Q: What surface does this nanobody cover on its target, a MIP18 family-like domain-containing protein from Skermanella?

Target: MTPNTPEAAAWDALTQVIDPETELSIVNMGLVYDIDGTPDGLLVRLTLTHPSCPMGELIVQQAEKALAAISTPACSARIELTFDPPWTPDLITPEGRRQLDRAGD

Starting binder: EVQLVESGGGLVQPGGSLRLSCAASGFAFDGSHMSWVRQAPGKGLEWVATINYNGNNIDYVDSVKGRFTISRDNAKKSLYLQMNSLRAEDTAVYYCARVRLPNREIAYRGQGTLVTVSS

Co-folded model of the target and the binder:
Amino acid sequence: MTPNTPEAAAWDALTQVIDPETELSIVNMGLVYDIDGTPDGLLVRLTLTHPSCPMGELIVQQAEKALAAISTPACSARIELTFDPPWTPDLITPEGRRQLDRAGD
Amino acid sequence: EVQLVESGGGLVQPGGSLRLSCAASGFAFDGSHMSWVRQAPGKGLEWVATINYNGNNIDYVDSVKGRFTISRDNAKKSLYLQMNSLRAEDTAVYYCARVRLPNREIAYRGQGTLVTVSS
């Protein structure tokens, strides 16, 4: 199913960005708080598990790469890194929890 | 212009059912997380249910689990709430809302539709 909006395309693109420590997508980790659109582009609110996360720069770079693949000159996406509210493990999605539980079959 | 228009409210007996609808326009519905929230007479807003942008992550307040079902149709830009086994305490104005996760902060909401559960 092809997304109808740039926001939906951005959500799908970010699902492909994997946190290497958990092997979950950053969407399933609950790290993507929101994607908001204006006529000028998309604002992606992204967090990390901690402000000092050593993988943080890599995750942000991979997210920027995924968003660039769906961007146009008239409609680009930018990332706002935020820690308000701080991430907690409760933000892992039900799909993310199912993937983590699979290893304990 | 962002619009959220709720419909489907009315008077129903306890144990009955209603289906609420919300027509959305003016924003990227298929990229937005959506909630139903409600306000009982003389009370504050209570969160009822949330569904993520593509419908694969759903959560409910405990008091409605097993009785209410949130759903969405992105092609029709519509949000729904199927309410079964209604109780008097479900009486409220129900609002459709675009929300920001994780806190369910309301970005937009409609004017609401009244549900009254009474004998």

A: It covers the target's N-terminal loop and first helix, a neighboring strand, and a patch toward the C-terminus. The structures are computed, and each binding change is a model's prediction about the interface, not a measurement. Numbering is sequential along each chain, not by an antibody scheme.

Q: The starting binder is the parent until a variant beats it. Its R98, in CDR3, forms a salt bridge with target D34 and a hydrogen bond to the I35 backbone. Does R98→Y hurt or help binding?

A: It is predicted to hurt. Tyrosine only grazes target D34 and D36. Binder R100 stops packing against D34, though binder Y53 gains packing against target D12. Losing a positive charge beside an acidic strand probably explains the cost.

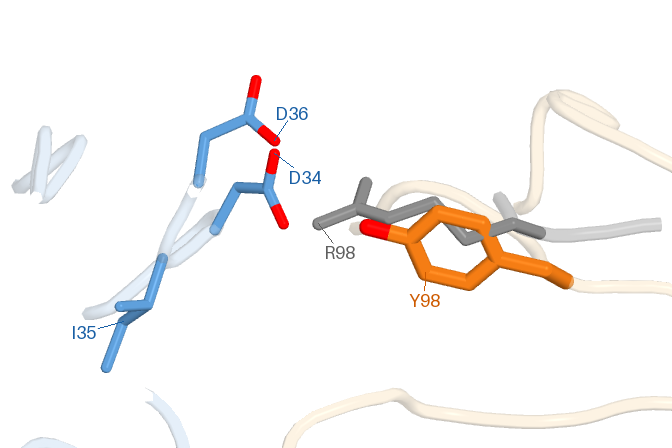
R98→Y with target D34, I35 and D36, showing the old side chain in gray, the new one in orange and target residues in blue. Throughout, dashed lines are the polar contacts of just the one model drawn; some don't hold up in repeat predictions, and the text doesn't count them.

Q: In CDR1, A28 rests against target T5 and E7. Would A28→S tighten or loosen the grip?

A: Neither, the model suggests. Serine keeps both contacts and adds a hydrogen bond to T5, which may merely replace one to water. Alanine stays.

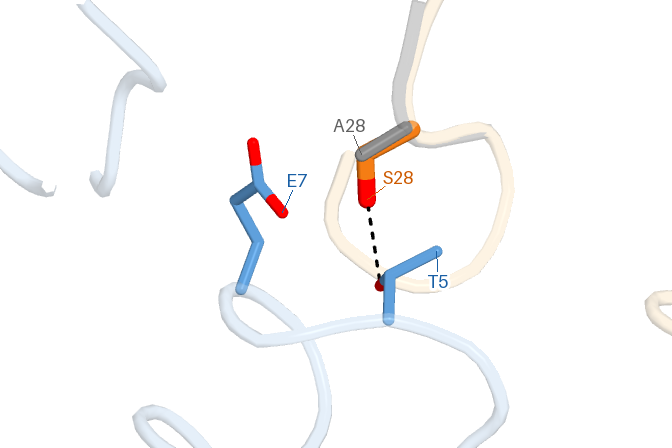
A28→S with target T5 and E7.

Q: The backbone of CDR1's G31 hydrogen-bonds to target W11. For G31→K, which way does binding move, if at all?

A: Sharply downward in the prediction. The model cannot place the variant reliably, perhaps because lysine has no room against the helix.

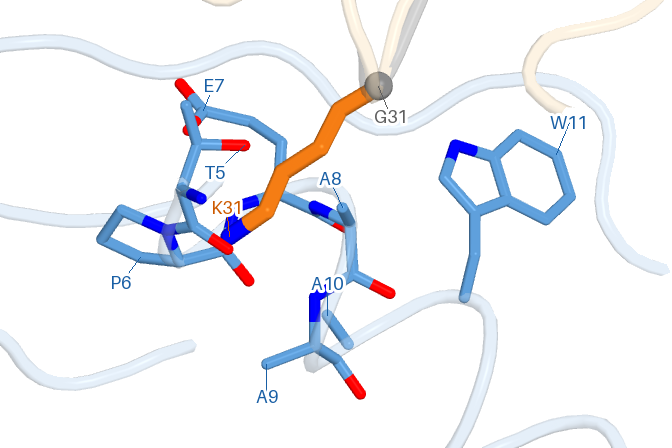
G31→K laid onto the parent's pose, with target T5 through W11.

Q: Does G31→M, at that same contact with target W11, hurt or help?

A: It hurts predicted binding badly. No dependable pose emerges with this uncharged replacement either, which points to bulk more than charge.

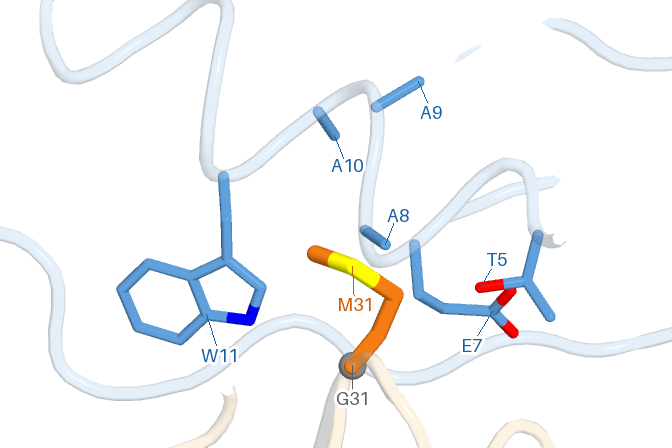
G31→M laid onto the parent's pose, with target T5 and E7 through W11.

Q: Next door, binder D30 hydrogen-bonds to the backbone of target N4 and T5 and to T5's side chain, while touching T5 and A8. Would D30→R tighten or loosen the grip?

A: Loosen it greatly, by the model's estimate, leaving the binder's placement uncertain. Arginine is longer and probably cannot stand in for aspartate as a hydrogen-bond acceptor.

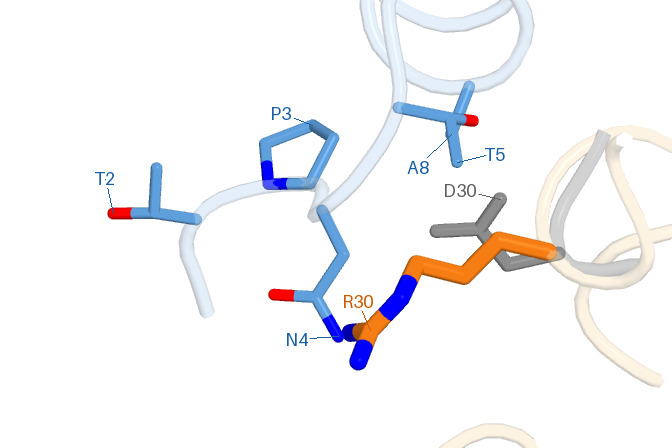
D30→R laid onto the parent's pose, with target T2 through T5 and A8.

Q: And the direction of any change for D30→S, facing that same target loop?

A: Steeply downward for computed binding, again without a trustworthy pose. Serine is small, so crowding alone seems an unlikely explanation. The loop may need the carboxylate.

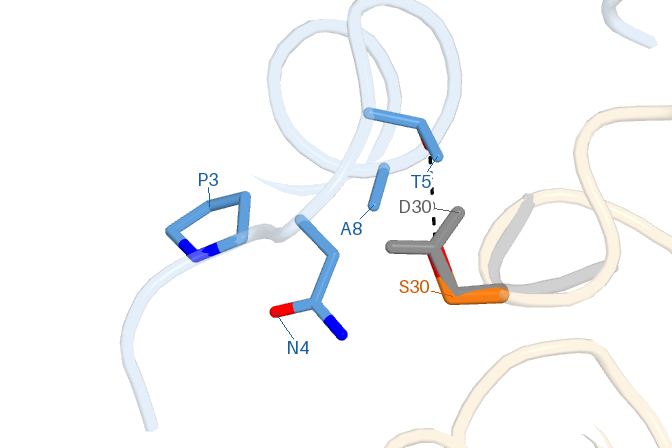
D30→S with target P3, N4, T5 and A8.

Q: H33, in CDR1, lies against target W11. Does H33→G hurt or help?

A: Neither, as modelled. Glycine makes no lasting target contact, suggesting that the histidine ring contributes little overall. The parent is unchanged.

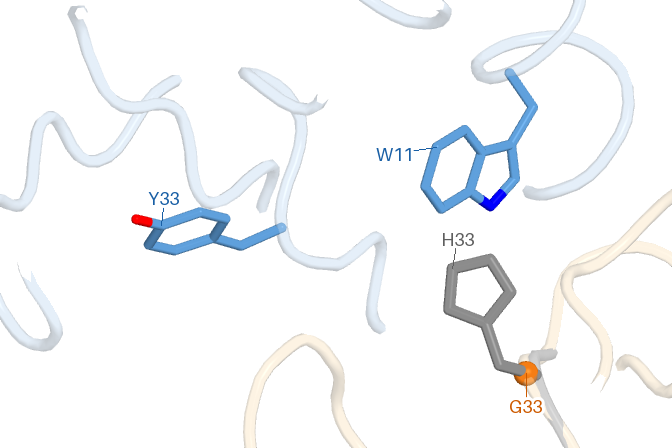
H33→G with target W11 and Y33.

Q: Would G31→F, where the binder's backbone meets target W11, tighten or loosen the grip?

A: It is expected to loosen it severely. The model finds no convincing arrangement, and there is probably no space for a ring so near the helix.

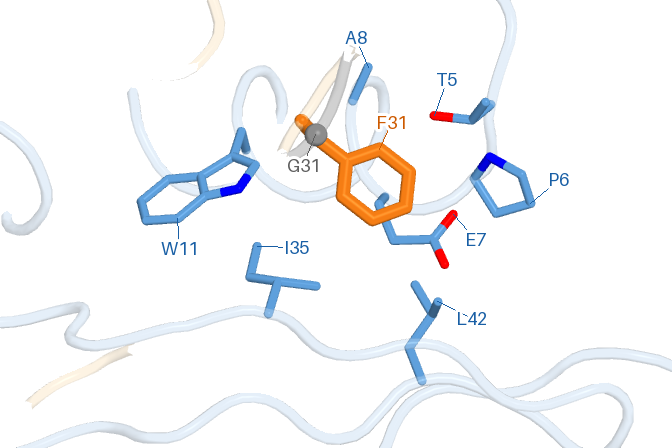
G31→F laid onto the parent's pose, with target residues including A8, W11, I35 and L42.

Q: For G31→R, replacing that same glycine, is there a shift either way?

A: Far downward in predicted binding, with no reliable placement. Every replacement tried here is large, so crowding is plausible, though the loop could also need a backbone shape that favors glycine.

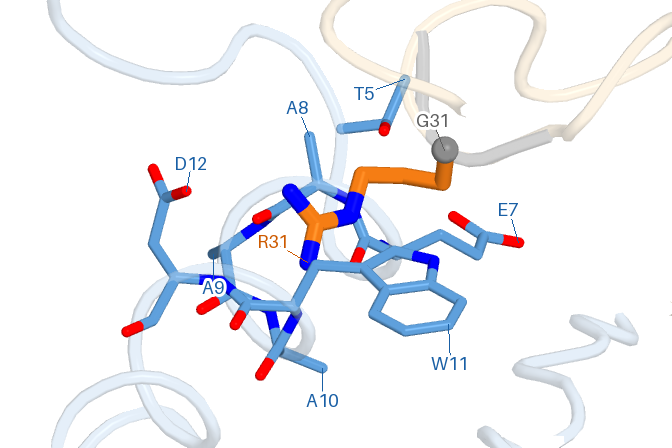
G31→R laid onto the parent's pose, with target T5 and E7 through D12.

Q: Does A28→L, at the binder's contact with target T5 and E7, hurt or help?

A: It hurts greatly in the prediction, and the pose becomes uncertain. Since alanine and serine both fit, leucine is probably too bulky.

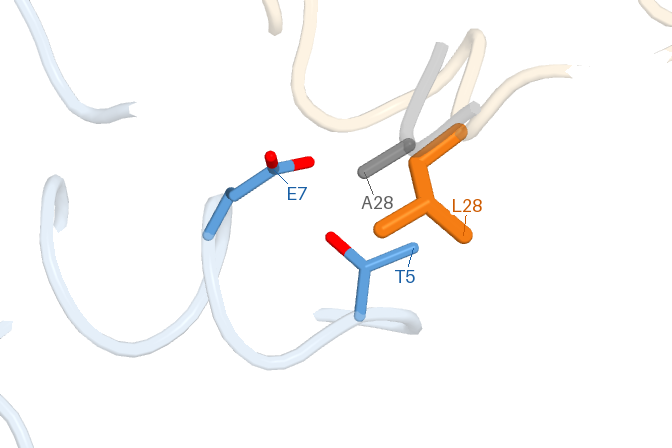
A28→L with target T5 and E7.

Q: In CDR2, Y53 leans on target W11 and hydrogen-bonds to D12. Would Y53→L tighten or loosen the grip?

A: Likely neither, according to the model. Leucine keeps the W11 contact but loses the D12 bond. Elsewhere, binder N56's backbone bonds to target R98, and binder L101 pairs backbones with target Y33, possibly compensating.

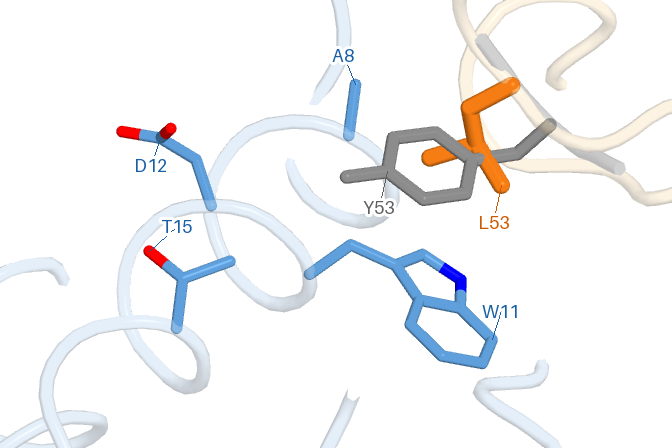
Y53→L with target A8, W11, D12 and T15.

Q: For Y53→M, replacing the same tyrosine, what is the direction of any change?

A: No clear shift is predicted. Methionine also lies against target W11, with no gains elsewhere, so the D12 bond appears dispensable. Tyrosine stays.

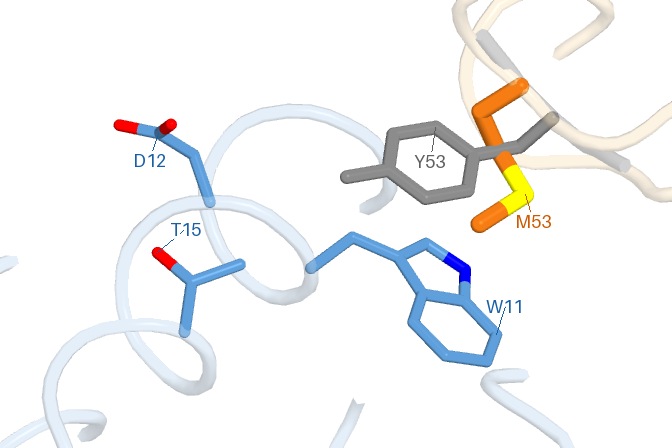
Y53→M with target W11, D12 and T15.

Q: N56, in CDR2, has no consistent contact with the target. Does N56→R hurt or help?

A: It helps predicted binding. Arginine forms a salt bridge with target E95, probably because it has the reach and charge that asparagine lacks. This variant becomes the parent.

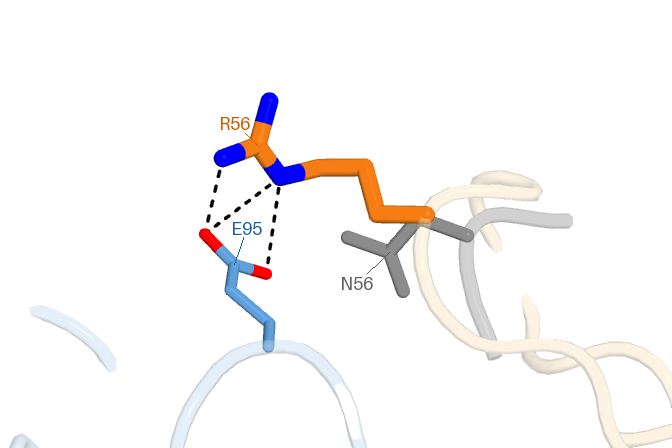
N56→R with target E95.

Q: N52, also in CDR2, makes no stable target contact. Would N52→S tighten or loosen the new parent's grip?

A: Tighten it, the model predicts. Serine makes no stable contact either, so the contacts do not explain the gain. The parent now carries N52→S and N56→R.

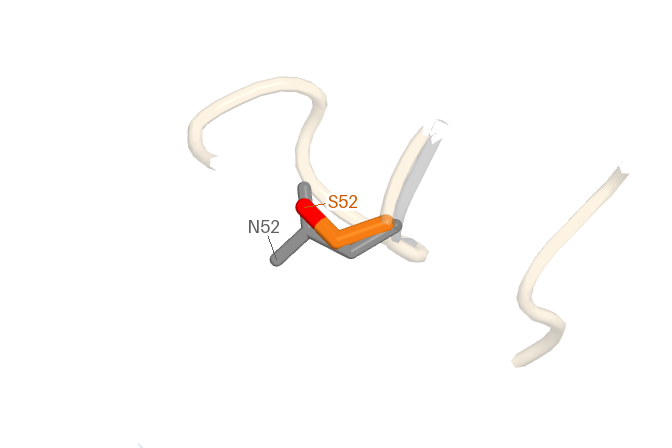
N52→S, with no target residue close enough to draw.

Q: Binder D30 still holds its hydrogen bonds to target N4 and T5. Which way, if any, does D30→Q move binding?

A: Downward: predicted binding deteriorates greatly. Glutamine touches T5 but loses the hydrogen bonds and the contact with target A8, which binder Y53 now meets. Together with the arginine and serine results, this suggests the site depends on aspartate's charge, its length, or both. Aspartate stays.

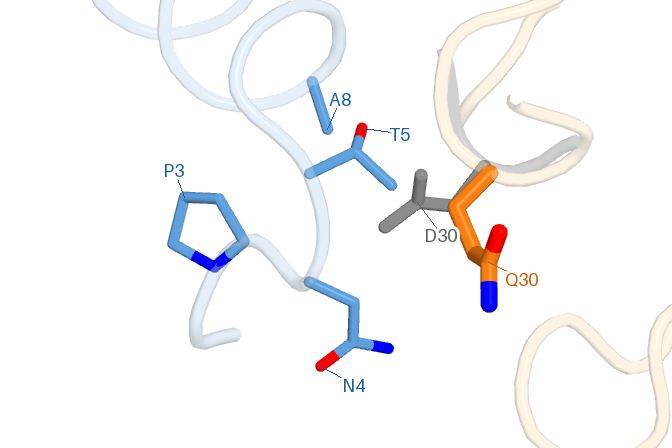
D30→Q with target P3, N4, T5 and A8.

Q: Does H33→N, replacing the binder histidine that rests on target W11, hurt or help?

A: It helps, in the prediction, and is carried forward. Asparagine only brushes W11, and binder R100 loses its salt bridge to target D36, so the contacts leave the gain unexplained. Since glycine here is neutral, removing the ring is probably not the whole reason.

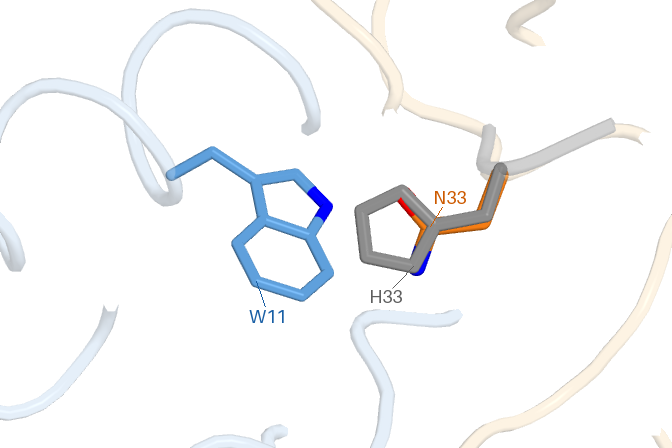
H33→N with target W11.

Q: Which design comes out best overall?

A: The one combining H33→N, N52→S and N56→R. Its predicted binding is far better than the starting binder's, and its interface is modelled with confidence.

Final binder: EVQLVESGGGLVQPGGSLRLSCAASGFAFDGSNMSWVRQAPGKGLEWVATISYNGRNIDYVDSVKGRFTISRDNAKKSLYLQMNSLRAEDTAVYYCARVRLPNREIAYRGQGTLVTVSS

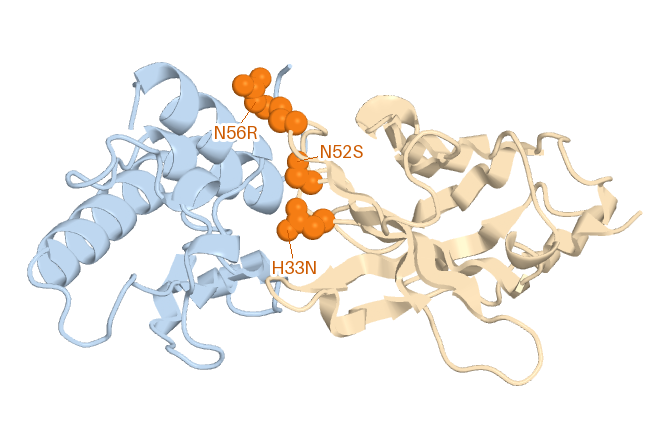
The final complex, with the target in pale blue, the binder in pale orange and the side chains from H33→N, N52→S and N56→R as orange spheres.

Q: What does this target want from a binder?

A: The predictions favor a close-fitting CDR1: a small residue at 28, aspartate at 30 to hydrogen-bond with the target's N-terminal loop, and glycine at 31 against target W11. They also favor arginines facing acidic residues, with binder R98 at target D34 and binder R56 at target E95.

Binder N57, R100, L101 and P102 complete the modelled interface, though no variant tests them. Binder position 53 accepts tyrosine, leucine or methionine against target W11. Asparagine at binder 33 and serine at 52 are preferred despite little or no contact. The predictions argue against bulk at binder 28 or 31, giving up D30, and trading the arginine at 98 for tyrosine.